# An antibody Fv against a bacterial DUF2283 protein

Our target was a small bacterial protein containing a DUF2283 domain. The site was a surface of strands and loops, mixing aromatic and charged side chains.

The target sequence: MGKMKVWYDREGDFLEVTFQEGKGYMRDLGDDIFERVDEQGKVIGFSILNLSKRDQKAVEVPLDMAK

The starting Fv, numbered sequentially along each chain: VH: EVQLLESGGGLVQPGGSLRLSCAASGFTFSDYAMSWVRQAPGKGLEWVSTISDDGNSIYDAESVKGRFTISRDNSKNTLYLQMNSLRAEDTAVYYCAKDRRKGHPFFRNYVFDPWGQGTLVTVSS VL: QSALTQPRSVSGSPGQSVTISCTGTRSDTDRYKYFSWYQQHPGKAPKVIIYDTSKRPSGVPDRFSGSKSGNTASLTISGLQAEDEADYYCSAPRAGTVLFGGGTKVTVL

In silico complex, binder last:
Amino acid sequence: MGKMKVWYDREGDFLEVTFQEGKGYMRDLGDDIFERVDEQGKVIGFSILNLSKRDQKAVEVPLDMAK
Amino acid sequence: EVQLLESGGGLVQPGGSLRLSCAASGFTFSDYAMSWVRQAPGKGLEWVSTISDDGNSIYDAESVKGRFTISRDNSKNTLYLQMNSLRAEDTAVYYCAKDRRKGHPFFRNYVFDPWGQGTLVTVSS
Amino acid sequence: QSALTQPRSVSGSPGQSVTISCTGTRSDTDRYKYFSWYQQHPGKAPKVIIYDTSKRPSGVPDRFSGSKSGNTASLTISGLQAEDEADYYCSAPRAGTVLFGGGTKVTVL
């Protein structure tokens, strides 16, 4: 099991979580949620913009991990 | 003094390829996100692609997704745009642009300051 | 999606004020939080003159001012001078993308 990197930019209110190192392409999932995929389309992370402005304490991120 | 110098433009036939370069100096290149913005002759500005400071996060405009690939080499202070499957509507001056602020480009009001002088790409049969 | 809408042109005499509007769609109002403005003279690269809606970079005269109300940003040039004749573009960033307005030509009469 590898490491998960979590990064939060307070000024930008932007959370990024990566499961694998490497180049990622950001795909818009809506609701300020982004899927990070590698060159083959495999999901390798996700990002959330405007995290602190959400009313709910939990955020569901719709990832297609079968990719 | 921050300087951005684009090169690699030229005349190419539809379906062809070109690789643009942007040489950067006067700042710590690896601290900043970089972008390509284009302007068709007599037209307005259109954002093309953005790459994060470390080169690991990429956003592409829908009009170029799958055809253009932004990349950077932080050891050479150089930004690149590989353009494949070129179309007539890709004819434009291509500007290299530096984000004014340090850090990731995906989360806020990034601002282009400065721009390079541009390199012309003409796609014509 | 929706572009940022600017007038095609505005004009004024030396010493007068002109205002350029830049409007996003109503459905995107909360995402158009900060605007930037770029000046472009013929044959030259764009240059930022307003960022974060109302801030001026060093070296930009204070006769350039920016504001917004709702989803509409405004650039005002007071004390209009001949060198202000140029194209002006608004922009608004959105989560890893950037929208530009169509541009406004300012003519000094």

Every structure and outcome you will meet here was computed, not measured. Each round mutated the best design so far, which we'll call the parent.

## Round 1: heavy-chain S57G and Y59R

We began in CDR-H2, where Ser57 hydrogen-bonded to target Arg36 and Tyr59 rested on target Met26. The mutations were predicted to destabilize the complex. No reliable pose emerged, but losing either the hydroxyl or the ring could have been costly.

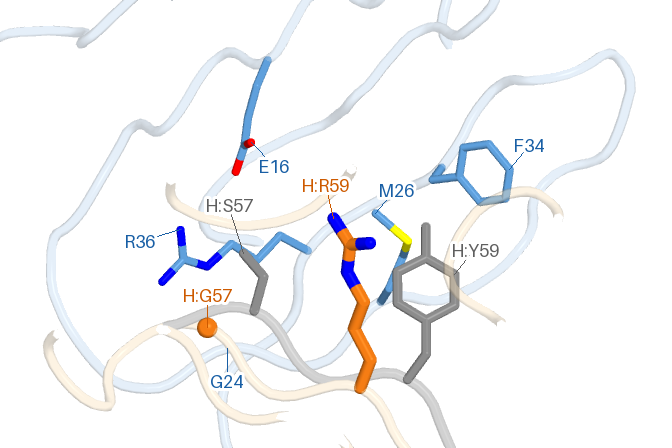
Heavy-chain S57G and Y59R near target Met26 and Arg36, with old side chains gray, new ones orange and target residues blue. In every panel, a dashed line is a polar contact in that particular model; some don't hold up in repeat predictions, and the text doesn't count them.

## Round 2: heavy-chain S57P and F107Q

Ser57 held target Arg36, while Phe107 in CDR-H3 lay against target Asp9, Gly12 and Phe14. The modelled interface bound worse, and its pose was uncertain. Proline lacks a hydroxyl and restricts the backbone, though glutamine may share the blame.

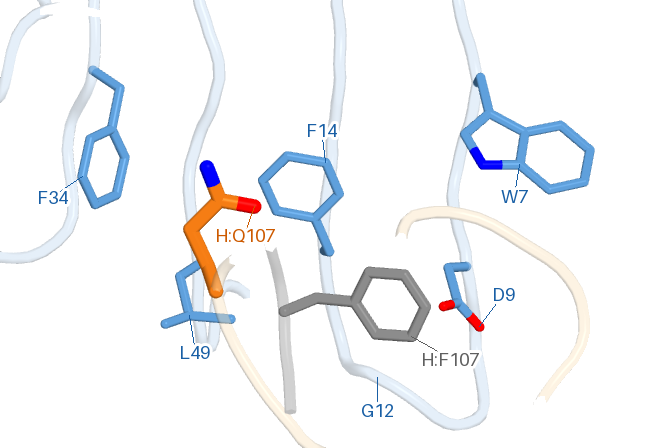
Heavy-chain F107Q near target Asp9, Gly12 and Phe14.

## Round 3: heavy-chain F106I and light-chain T29S

Phe106 leaned on target Phe14, and Thr29 had no lasting contact. Predicted affinity stayed about level, so we kept the parent. Ile106 reached target Phe14, Phe34 and Leu49, while Ser29 remained uninvolved. Touching more residues evidently wasn't enough.

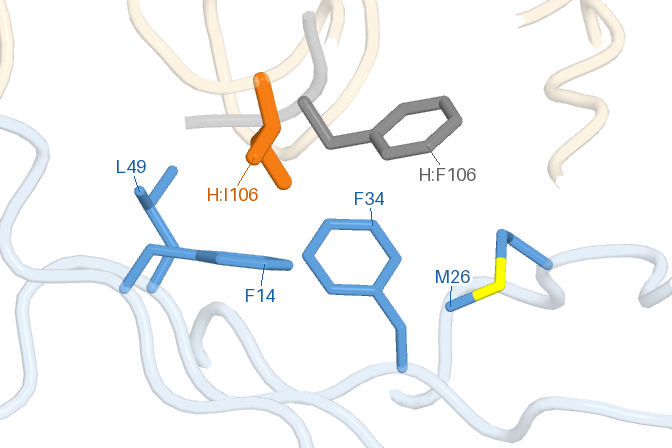
Heavy-chain F106I beside target Phe14, Phe34 and Leu49.

## Round 4: heavy-chain Y59H and light-chain K33Y

Tyr59 covered target Met26, and Lys33 sat near a like charge, target Lys53. The computed complex bound less tightly than the parent, with no dependable pose. Perhaps the smaller, more polar histidine cost more than relieving the repulsion could repay.

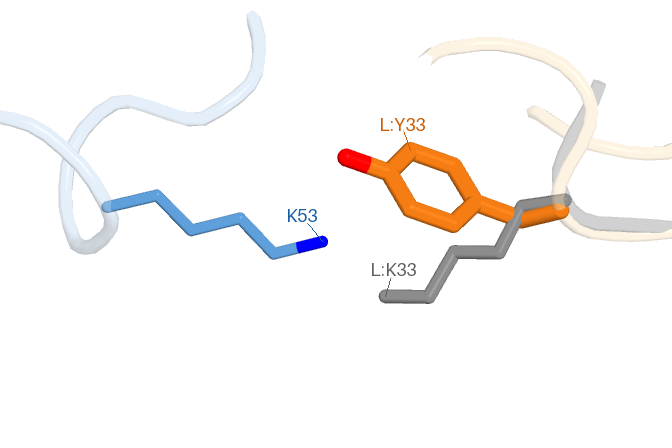
Light-chain K33Y near target Lys53, overlaid on the earlier design's pose.

## Round 5: heavy-chain F107T and light-chain D30N

Phe107 lay against target Asp9, Gly12 and Phe14, whereas Asp30 had no regular partner. The variant showed better predicted binding and became the parent. Yet Thr107 only grazed target Asp9 and Gly12, and Asn30 formed nothing steady. These contacts don't explain the gain, though shedding a negative charge may have helped near the target's acidic residues.

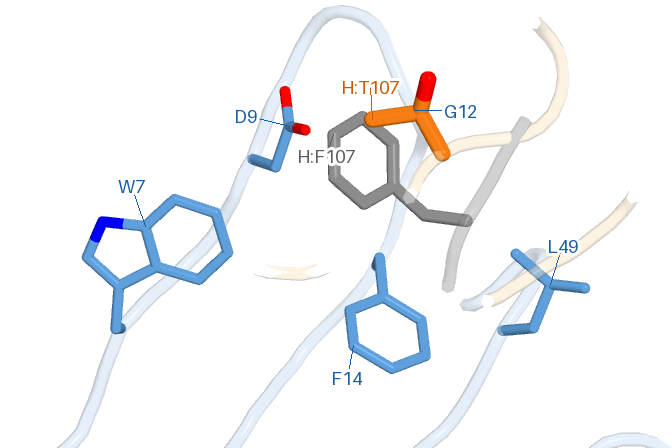
Heavy-chain F107T near target Asp9, Gly12 and Phe14.

## Round 6: heavy-chain Y59W and light-chain R94Y

Tyr59 rested on target Met26, while Arg94 in CDR-L3 made no consistent contact. Following these mutations, the binder was expected to bind more tightly, and both were carried forward.

Trp59 stayed on Met26. Tyr94 hydrogen-bonded to target Asp32 and packed against target Phe34 and Leu49, plausibly suiting a greasy patch with an acidic rim. Light-chain Asn30 also bonded to Asp32, and heavy-chain Phe106 reached target Ser47 and Leu49. We can't divide the credit.

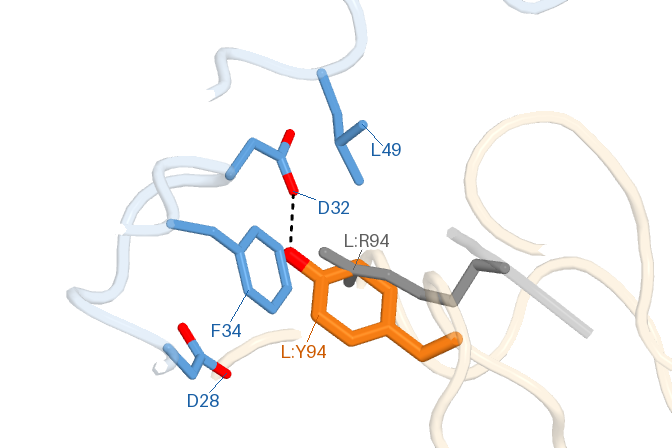
Light-chain R94Y beside target Asp32, Phe34 and Leu49.

## Round 7: heavy-chain S57N, light-chain R31M and K33R

Ser57 bonded to target Arg36, Arg31 now formed a salt bridge with target Asp28, and Lys33 neighbored target Lys53. The trio was predicted to destabilize the complex severely, and no trustworthy pose resulted. Methionine couldn't keep the bridge, arginine retained the like charge, and asparagine replaced the hydroxyl, so any might have contributed.

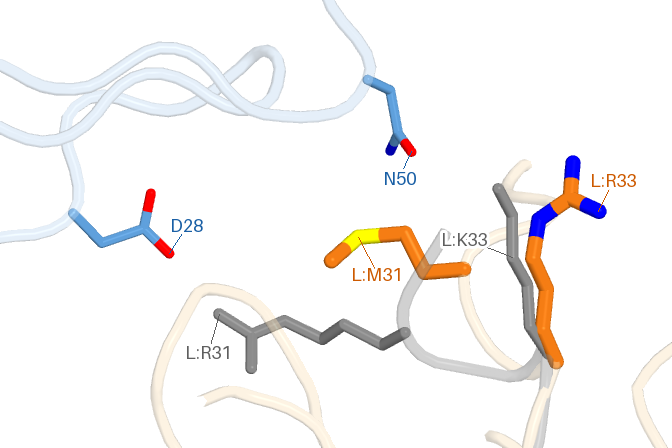
Light-chain R31M and K33R near target Asp28 and Asn50, overlaid on the earlier design's pose.

## Round 8: heavy-chain N56D, S57T and F106G

Asn56 used its backbone to bond with target Gly24 and Arg36, and Ser57 also held Arg36. Phe106 touched target Phe14, Met26, Phe34, Ser47 and Leu49. The modelled interface bound better, giving us a new parent.

Asp56 kept the backbone bonds. Thr57 kept Arg36 and added packing on Met26, presumably through its methyl group. Gly106 merely brushed Phe14, but heavy-chain His104 packed on target Trp7 and Thr107 bonded to target Asp9. Removing the ring may have let CDR-H3 settle, although no mutation was tested alone.

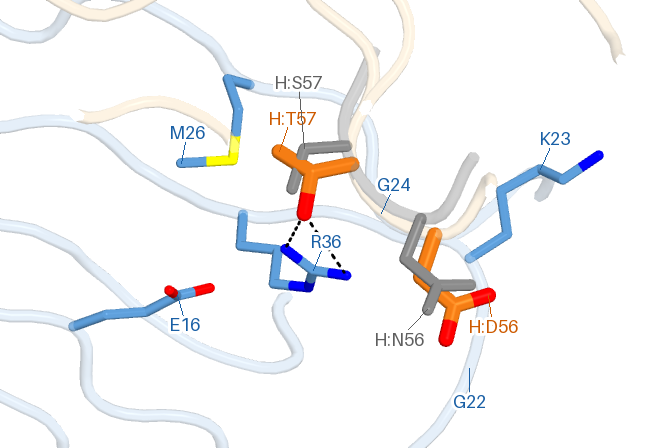
Heavy-chain N56D and S57T near target Gly24, Met26 and Arg36.

## Round 9: heavy-chain I58Y and light-chain Y94W

Ile58 lay against target Lys23 and Tyr25, pairing its backbone with target Gly24 and Met26. Tyr94 engaged target Asp32, Phe34 and Leu49. Predicted affinity fell far below the parent's, and the pose was unresolved. Either larger ring might have crowded its site, and tryptophan also lacked tyrosine's hydroxyl.

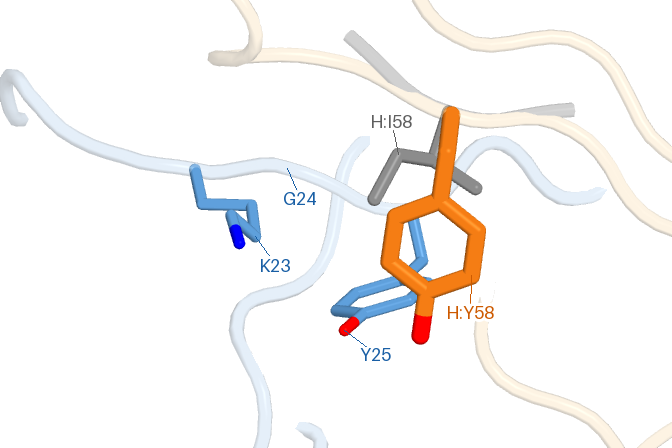
Heavy-chain I58Y near target Lys23, Gly24 and Tyr25, overlaid on the earlier design's pose.

## Round 10: heavy-chain D56L and T107K

Asp56 made backbone bonds to target Gly24 and Arg36. Thr107 touched target Trp7 and Phe14 and bonded to target Asp9. The computed complex bound about as tightly as the parent, which we retained. Leu56 preserved both bonds and added packing on target Lys23, while Lys107 scarcely reached Asp9. Position 56 apparently worked mainly through its backbone, though a gain and a loss could have cancelled.

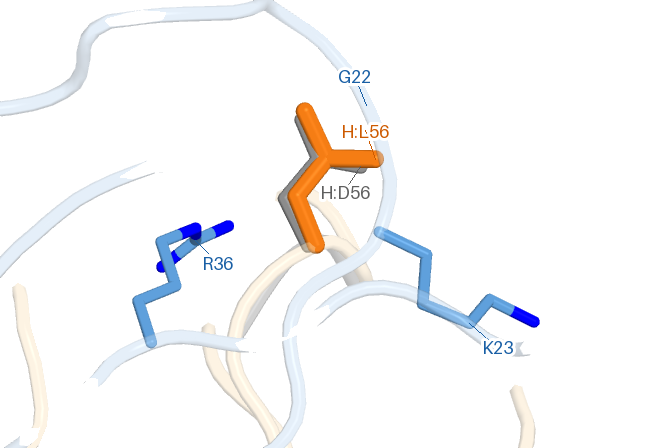
Heavy-chain D56L near target Gly22, Lys23 and Arg36.

## Round 11: heavy-chain G106N and light-chain N30L

Gly106 skimmed target Phe14, and Asn30 bonded to target Asp32 and touched target Asn50. The variant showed essentially unchanged predicted binding and wasn't kept. Asn106 packed on Phe14 and bonded to target Glu16, while Leu30 lay against Asn50 and target Lys53. The Asp32 bond went, as did heavy-chain Thr107's Asp9 bond and Phe14 packing, suggesting an even trade.

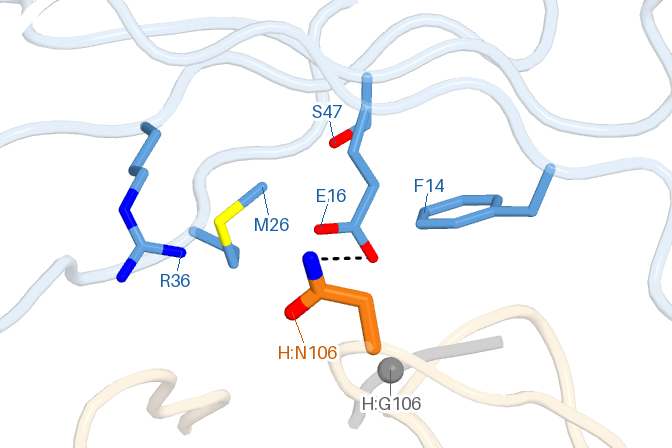
Heavy-chain G106N beside target Phe14 and Glu16.

## Round 12: heavy-chain I58M and R101S

Ile58 paired with the target's Gly24 and Met26 backbone and rested on Lys23 and Tyr25. Arg101 had no stable partner. Following these mutations, the binder was expected to bind much less tightly.

The pose slipped, and Met58 paired with target Gly22 and Gly24 instead. Heavy-chain Asp56 lost its backbone bonds and landed near target Lys5 and Glu21, while Thr57 left Met26. Branched isoleucine may have held the strands in register, though R101S could also have mattered.

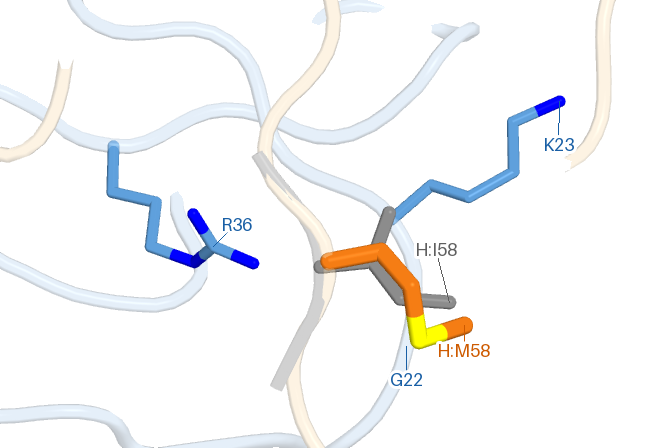
Heavy-chain I58M near target Gly22, Lys23 and Arg36, with the old binder laid onto the new pose.

## Round 13: heavy-chain T57S and R101G, light-chain Y94K

Thr57 touched target Met26 and Arg36, Arg101 had no steady contact, and Tyr94 engaged target Asp32, Phe34 and Leu49. These mutations were predicted to destabilize the complex greatly. Ser57 kept only the Arg36 bond, and neither Gly101 nor Lys94 found a partner. Lost packing was a likely cause, but notice that both variants removing Arg101 had fared badly.

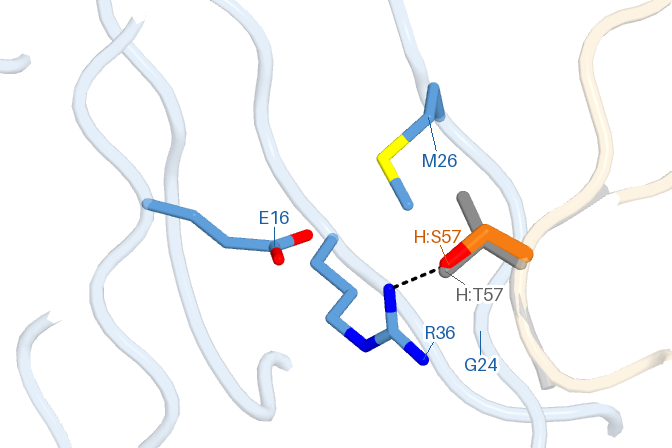
Heavy-chain T57S near target Met26 and Arg36.

## Round 14: heavy-chain Y110V and V111A

Neither CDR-H3 residue made lasting contact with the target. The modelled interface bound better, and this variant became the parent.

The smaller replacements stayed out of contact too. Elsewhere, heavy-chain Asp56 gained packing on target Gly22 and Lys23, light-chain Arg31 lost its bridge to target Asp28, and light-chain Asp28 approached a like charge, target Asp32. That mixture doesn't explain the gain, which may have come from reshaping the loop.

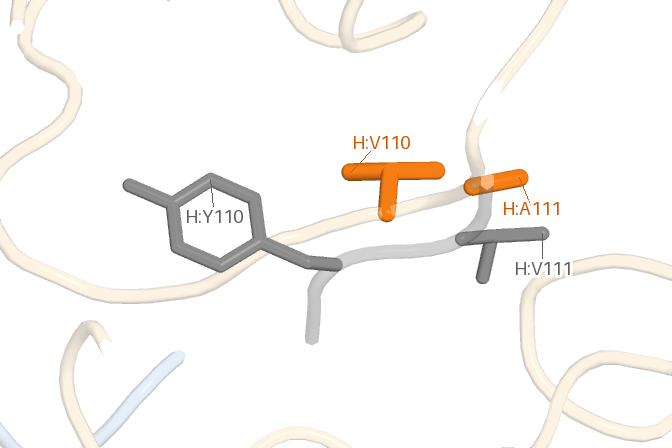
Heavy-chain Y110V and V111A, with no target residue close enough to draw.

## Round 15: heavy-chain G106Y, light-chain R31N and Y94H

Gly106 brushed target Phe14 and Glu16, Arg31 grazed target Asp32, and Tyr94 held target Asp32, Phe34 and Leu49. Predicted affinity declined sharply, so the parent stood.

Tyr106 packed on Phe14 and Asn31 bonded to Asp32, but His94 lost its hold. Heavy-chain Trp59 left Phe14, Asp56 lost its new packing, and light-chain Lys33 neared target Lys53. Losing Tyr94 was a plausible cause, since every variant replacing it had dropped steeply, though always alongside other mutations.

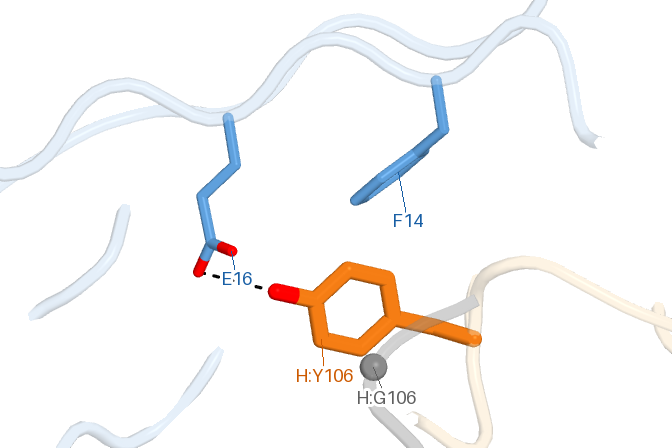
Heavy-chain G106Y near target Phe14 and Glu16, with the old binder laid onto the new pose.

## The final design

The best design came from round 14, with a confidently modelled interface and far better predicted binding than the start. It carried heavy-chain N56D, S57T, Y59W, F106G, F107T, Y110V and V111A, plus light-chain D30N and R94Y.

Its sequence: VH: EVQLLESGGGLVQPGGSLRLSCAASGFTFSDYAMSWVRQAPGKGLEWVSTISDDGDTIWDAESVKGRFTISRDNSKNTLYLQMNSLRAEDTAVYYCAKDRRKGHPGTRNVAFDPWGQGTLVTVSS VL: QSALTQPRSVSGSPGQSVTISCTGTRSDTNRYKYFSWYQQHPGKAPKVIIYDTSKRPSGVPDRFSGSKSGNTASLTISGLQAEDEADYYCSAPYAGTVLFGGGTKVTVL

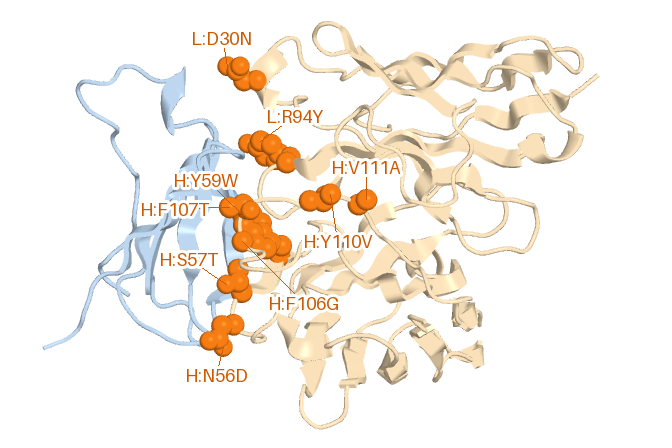
The final complex, with the target pale blue, the binder pale orange and side chains that differ from the start as orange spheres.

## What this target wants

The predictions favored a CDR-H2 paired backbone to backbone with target Gly24 and Met26. Heavy-chain position 56 tolerated varied side chains, 57 suited threonine against target Met26 and Arg36, and 58 suited isoleucine. Position 59 favored a large aromatic, with tryptophan covering target Phe14, Met26 and Phe34. Light-chain 94 favored tyrosine, its ring on target Phe34 and Leu49 and its hydroxyl available to target Asp32.

In heavy-chain CDR-H3, the best model had small residues at 106, 107, 110 and 111, with His104 on target Trp7 and Glu16. Arg101 and Arg108 formed salt bridges with target Asp9 and Glu11, respectively.

Although mutations always came in groups, the predictions argued against removing the hydroxyl at heavy-chain 57, putting arginine or histidine at 59, or replacing heavy-chain Ile58, heavy-chain Arg101 or light-chain Tyr94.